The binder covered a patch of strands and adjoining loops on a DUF2917 domain-containing protein from Jeongeupia. Aromatic and leucine side chains made this surface partly greasy, with an arginine, an aspartate and a glutamate adding charge.

Target sequence: MLGELEHRRLVRGEVIRIHVSALTITSGFVWVTDDRGRDLLLTTGDRLPGGEWLVEALLPSRIHWTPRGWRVALRQALNRLRRPAAAGRWVIR

Starting design, a 66-residue minibinder: NNPEEPEFGENSPERLRRLLRLMDIARDYFSEKIAAETDPAARARLRARFARIMGQLFERLRRVLA

Computed backbone of the complex, before any changes:
Amino acid sequence: MLGELEHRRLVRGEVIRIHVSALTITSGFVWVTDDRGRDLLLTTGDRLPGGEWLVEALLPSRIHWTPRGWRVALRQALNRLRRPAAAGRWVIR
Amino acid sequence: NNPEEPEFGENSPERLRRLLRLMDIARDYFSEKIAAETDPAARARLRARFARIMGQLFERLRRVLA
């Protein structure tokens, strides 16, 4: 079971933040920034590995990604450690 | 998923033209962004980031010309 593929159209100037296991630019031109401040320019056909990316479109663009369920993975890890104790849900972004 | 798609042809002039167009697009976009930024420190950071980004495109240009 692989992650679900998500798609997004971005208009010029639009900024989104995504957490992915893989990212592909299917059309357009985007400026991507990681949480360490590295800047990358990507265009049609370019790919990025997993990470948390800030994506800003320099042209109308389409991107595809496989969501990284780090929040889900953390919840699953906590569920594995949790015995029938009080529900220890947390809320994160 | 087409991992077998041809990446480039033998058409170096087309690759060069596309890359120069991308550099123009980036230059226009960042010029607008820098001009709109009113905070001098933020504007300086944008200029520095723009310089790095153009350096990446310049690296791609060198690979096309090699």
């Amino acid at each position: 079971m692989l992650g679900e593929l998500e798609h997004r159209r971005l208009v010029r100037g639009e900024v989104i933040r995504i957490h992915v296991s893989a990212l592909t630019i299917t059309s357009g031109f985007v400026w991507v920034t990681d949480d360490r401040g590295r800047d990358l320019l990507l265009t049609t056909g370019d790919r990025l590995p997993g990470g948390e990316w800030l994506v800003e479109a320099l042209l109308p663009s389409r991107i595809h990604w496989t969501p990284r369920g780090w929040r889900v993975a953390l919840r699953q890890a906590l569920n594995r450690l949790r015995r029938p104790a009080a529900a220890g849900r947390w809320v994160i972004r | 998923n087409n991992p077998e798609e041809p990446e480039f042809g033998e058409n170096s002039p087309e690759r060069l033209r596309r890359l120069l167009r991308l550099m123009d697009i980036a230059r226009d976009y960042f010029s607008e962004k820098i001009a709109a930024e009113t905070d001098p420190a933020a504007r300086a950071r944008l200029r520095a980031r723009f310089a790095r980004i153009m350096g990446q495109l310049f690296e791609r240009l060198r690979r096309v010309l090699a």

All structures and outcomes here reflect a prediction model's judgment of the interface, and none was measured in a lab. Two binder helices lay against the target, and each design was compared with the incumbent, the best design up to that point.

The first design combined F30L and R49L. Binder F30, in helix 1, had rested on target W31. So had R49, in helix 2, which also hydrogen-bonded to target T33 and formed a salt bridge with D39. The design was far inferior by the score. The model could not place it reliably, so neither the new contacts nor each change's share could be read.

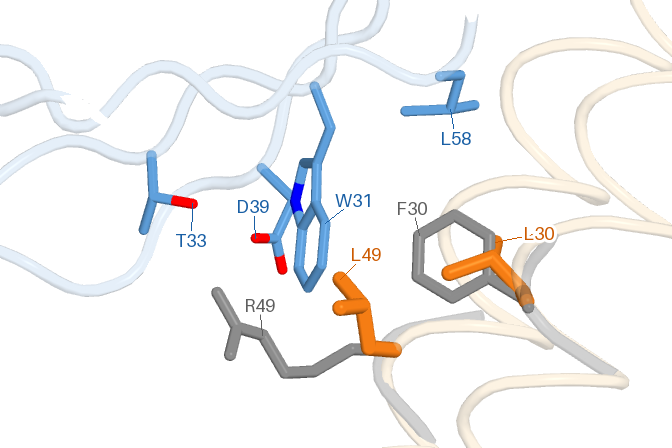
F30L and R49L laid onto the earlier pose by target W31, T33 and D39, with old side chains gray, new ones orange and target residues blue. Only one of the repeated predictions is pictured each time, with dashes for its possible hydrogen bonds; the text follows the consensus of the predictions, so the two can differ.

Y29N replaced a helix 1 tyrosine that had nestled among target R12, G13, E56 and L58 and hydrogen-bonded to E56. By the score, this was far inferior. Asparagine hydrogen-bonded to R12 and touched L58, as binder I25 now did too, but it probably could not fill the space left by the ring.

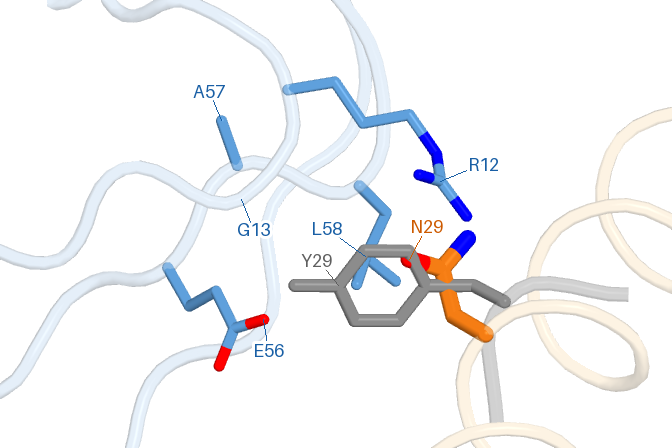
Y29N among target R12, G13, E56 and L58.

P3A altered a binder loop residue with no lasting hold on the target. The score was essentially unchanged. Alanine made no regular contact either, which likely explains the indifference.

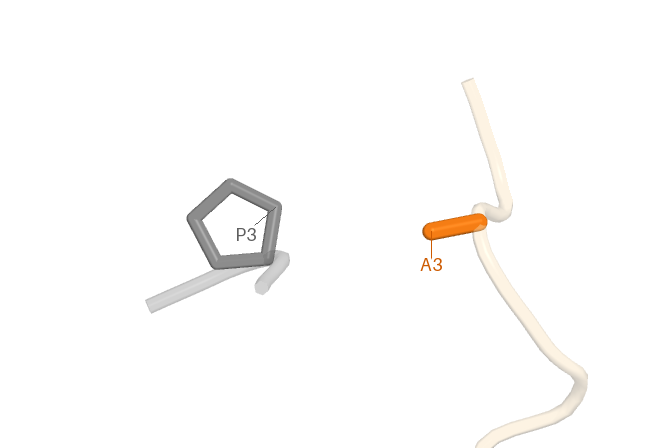
P3A, with the old binder laid onto the new pose and no target residue close enough to draw.

E32A and L46F came together. Binder E32, in helix 1, had formed a salt bridge with target R12, while L46, in helix 2, had grazed W31. The pair proved inferior by the score. Alanine lost touch with the target, phenylalanine still only grazed W31, and binder F30 gained contact with target L41. The missing charge pair was a plausible cause, though not an isolated one.

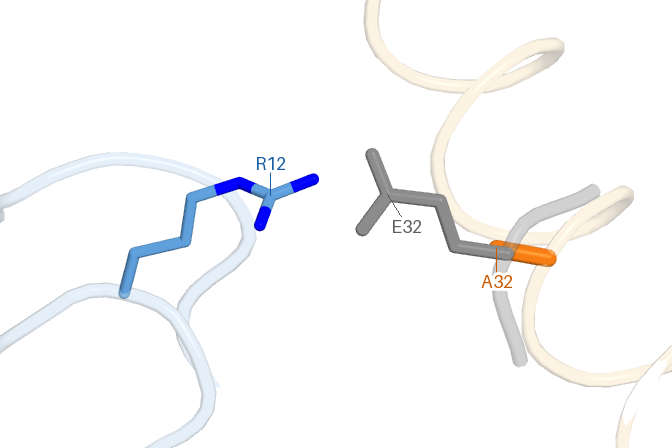
E32A beside target R12.

Q56M removed a helix 2 glutamine that had hydrogen-bonded to the backbone of target D39. The result was inferior by the score. Methionine leaned on target L41 instead, a nonpolar contact that apparently did not make up for the polar one.

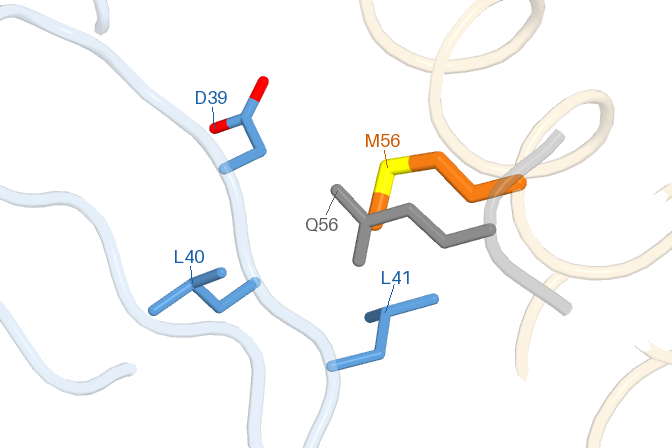
Q56M near target D39, L40 and L41.

R18K and I25F both lay in helix 1, where R18 had brushed target T43 and T44, and I25 had packed against F29 and L59. The score rated this design far inferior. Lysine brushed the same threonines, phenylalanine kept L59 but lost F29, and binder R49 added packing against target D39. The ring may have fitted poorly where branched isoleucine had sat, though the lysine could also have contributed.

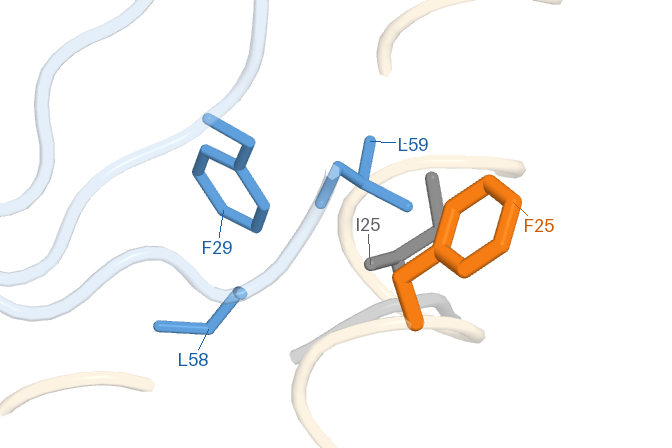
I25F by target F29, L58 and L59.

R49L returned with R60A, again removing the binder's link to target W31, T33 and D39, along with a helix 2 arginine that had only skimmed L41. This design was far inferior by the score. No trustworthy binding arrangement emerged. Suspicion fell on R49L, since R60 had touched so little.

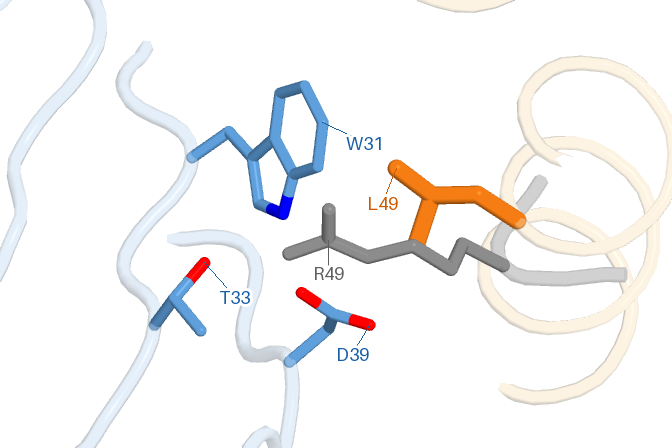
R49L by target W31, T33 and D39.

E32Y, made alone, replaced the binder's salt-bridge partner for target R12. It was inferior by the score. Tyrosine found no stable contact, which, together with the alanine variant, suggested that negative charge mattered more here than size.

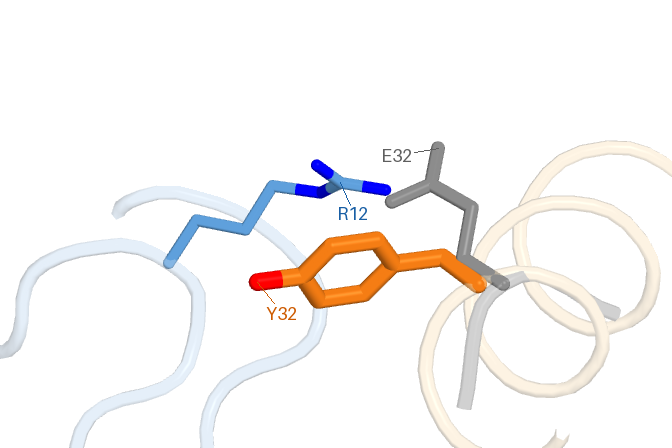
E32Y beside target R12.

A26Q enlarged a helix 1 alanine that had sat against target F29, while R49K exchanged the arginine spanning W31, T33 and D39. By the score, the combination was far inferior. Its placement was too uncertain to interpret. Lysine keeps the charge but lacks arginine's flat, hydrogen-bonding tip, and glutamine may have been too polar for its surroundings, so either could have been responsible.

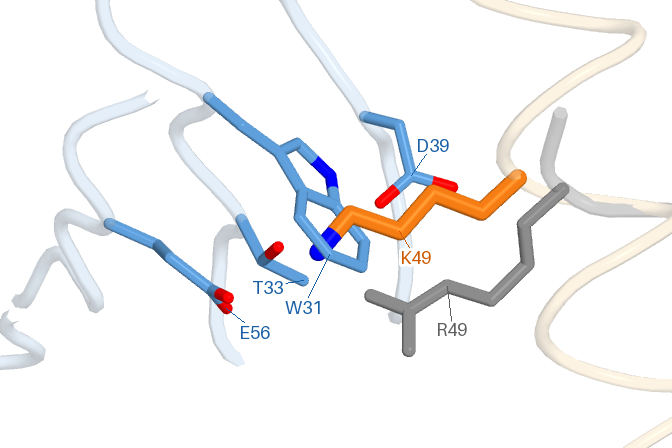
R49K laid onto the earlier pose by target W31, T33, D39 and E56.

R52K changed another helix 2 arginine that had formed a salt bridge with target D39. The design was level with the incumbent by the score. Lysine did not maintain the bridge, so that link seemed dispensable, perhaps because binder R49 still paired with the aspartate.

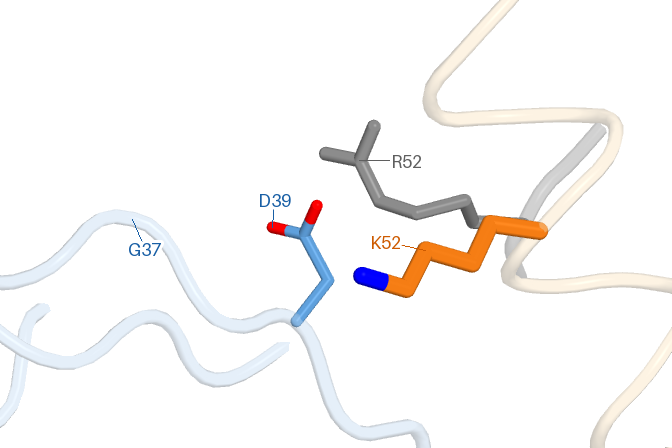
R52K near target G37 and D39.

R49Y, on its own, put a ring where the binder's arginine had met target W31, T33 and D39. It came out far inferior by the score. Tyrosine packed against W31 and D39, but the hydrogen bond and salt bridge vanished, and binder I53 lost contact with D39. Packing apparently could not replace arginine's polar interactions.

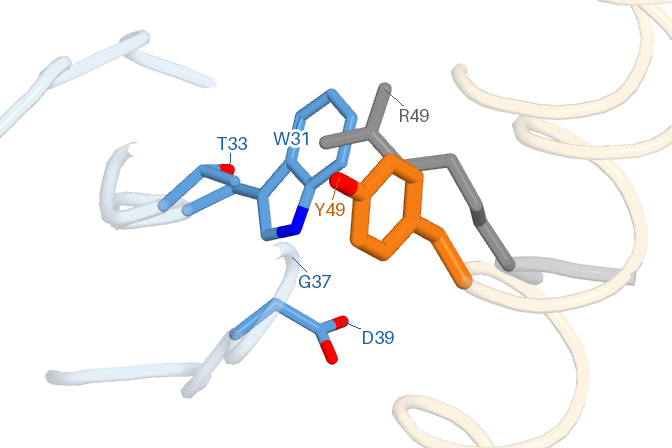
R49Y by target W31, T33 and D39.

L22Q and L57Y changed both helices. Binder L22 had lain against target F29 and T43, and L57 against L41. This design was superior by the score and became the incumbent, carrying both changes forward. Glutamine kept F29 but not T43, tyrosine kept L41, and binder R49 added packing against D39. Meanwhile binder A26 eased off target F29, I53 left W31, and Q56 lost its backbone hydrogen bond, which was evidently not essential. These contacts did not explain the gain, and neither change could be credited alone.

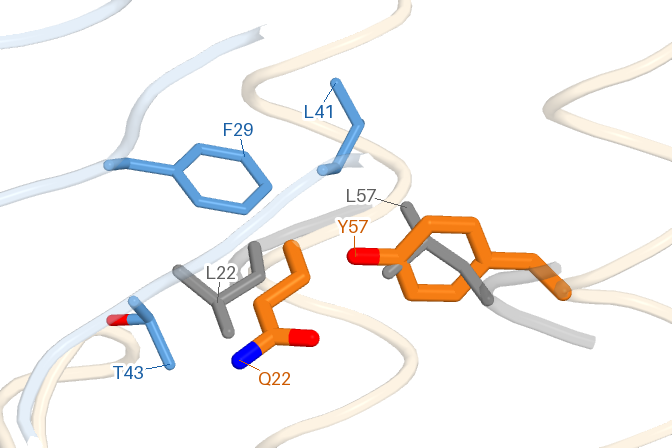
L22Q and L57Y by target F29, L41 and T43.

E4T was then paired with R49Y. Binder E4, in a loop, had skirted target T43 and T44, while R49 still engaged W31, T33 and D39. The score judged the design far inferior. The binder shifted, threonine made no lasting contact, and binder I53 again lost target D39. Tyrosine packed against W31 and D39 and hydrogen-bonded to W31, but the absent salt bridge probably mattered more.

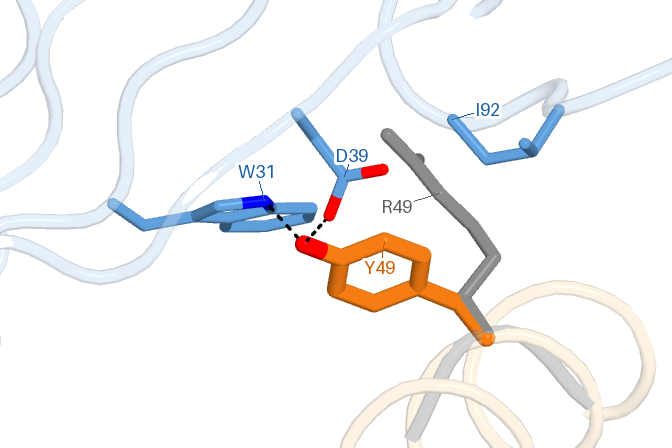
R49Y by target W31, D39 and I92, with the old binder laid onto the new pose.

P40E replaced a helix 2 proline that had stayed clear of the target. The score barely distinguished it from the incumbent. Glutamate stayed clear too, so the position seemed to matter little to the interface.

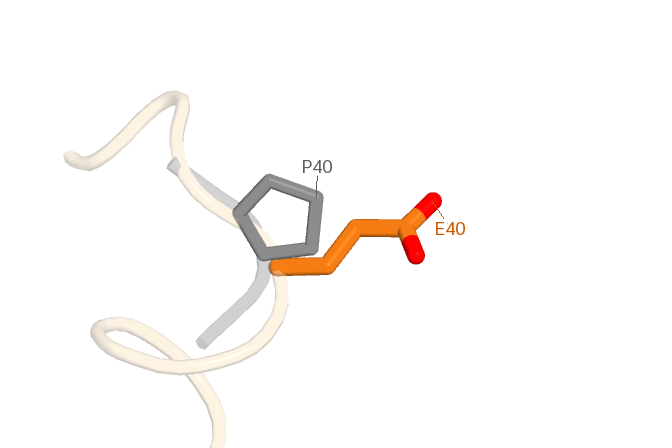
P40E, with no target residue close enough to draw.

A26I enlarged the helix 1 alanine, which by now only lightly touched target F29, L41 and L58. Superior by the score, this design became the incumbent. Isoleucine packed against F29 and L41, although binder R49 gave up its extra packing on D39. The larger nonpolar side chain probably filled a greasy gap that alanine had left open.

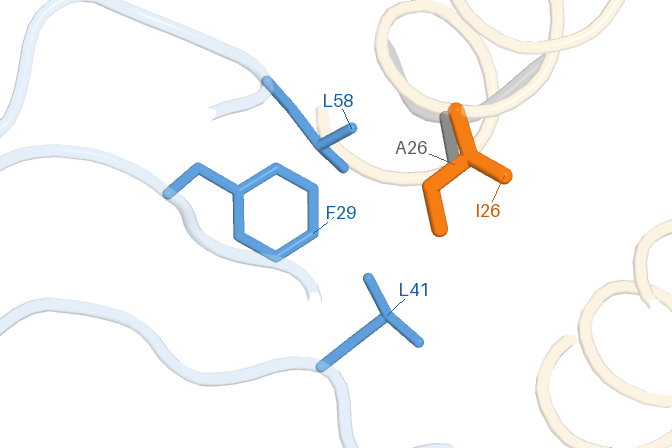
A26I among target F29, L41 and L58.

Y29H and I53V each shrank a binder side chain. Y29 had sat among target R12, G13, E56 and L58, and I53, in helix 2, against D39 and L41. The design was far inferior by the score. Histidine kept L58 and the E56 hydrogen bond and reached W31, but lost R12 and G13, while valine held only L41. Reduced coverage at either site could have been the cause.

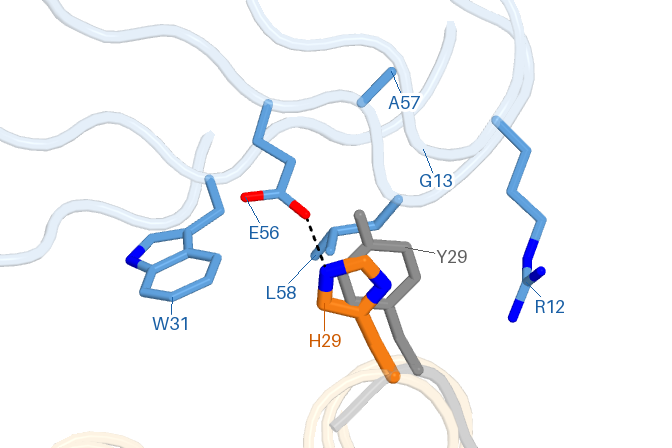
Y29H among target R12, G13, W31, E56 and L58.

The best design overall carried L22Q, A26I and L57Y. It was far superior to the start by the score, and its interface was predicted with confidence.

Final sequence: NNPEEPEFGENSPERLRRLLRQMDIIRDYFSEKIAAETDPAARARLRARFARIMGQYFERLRRVLA

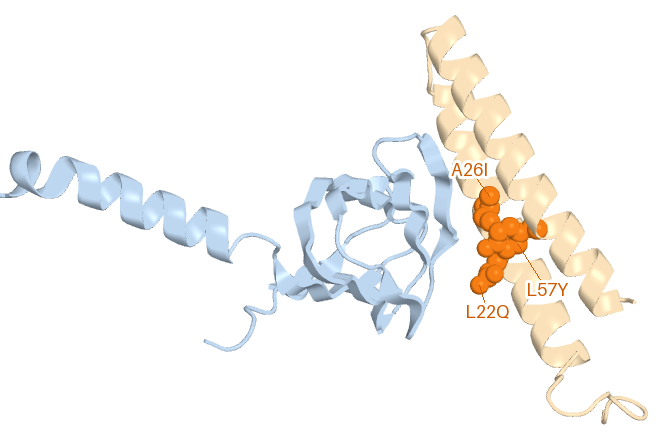
The final complex, with the target pale blue, the binder pale orange and side chains that differ from the start as orange spheres.

Against this target, the predictions favored arginine at binder position 49, spanning target W31, T33 and D39, and tyrosine at 29, covering R12, G13, E56 and L58. They also favored glutamate at 32 opposite R12, and isoleucine at 26 to fill the space by F29 and L41. Glutamine at 22 and tyrosine at 57 were supported only as a pair.

Binder I25, F30 and I53 supplied nonpolar packing and were best retained, though none was changed alone, and binder K33, which touched target W31 and paired with E56, went untested. Positions 3, 40 and 52 tolerated the changes tried. The predictions argued against replacing R49, shrinking Y29, removing the charge at 32 or putting methionine at 56.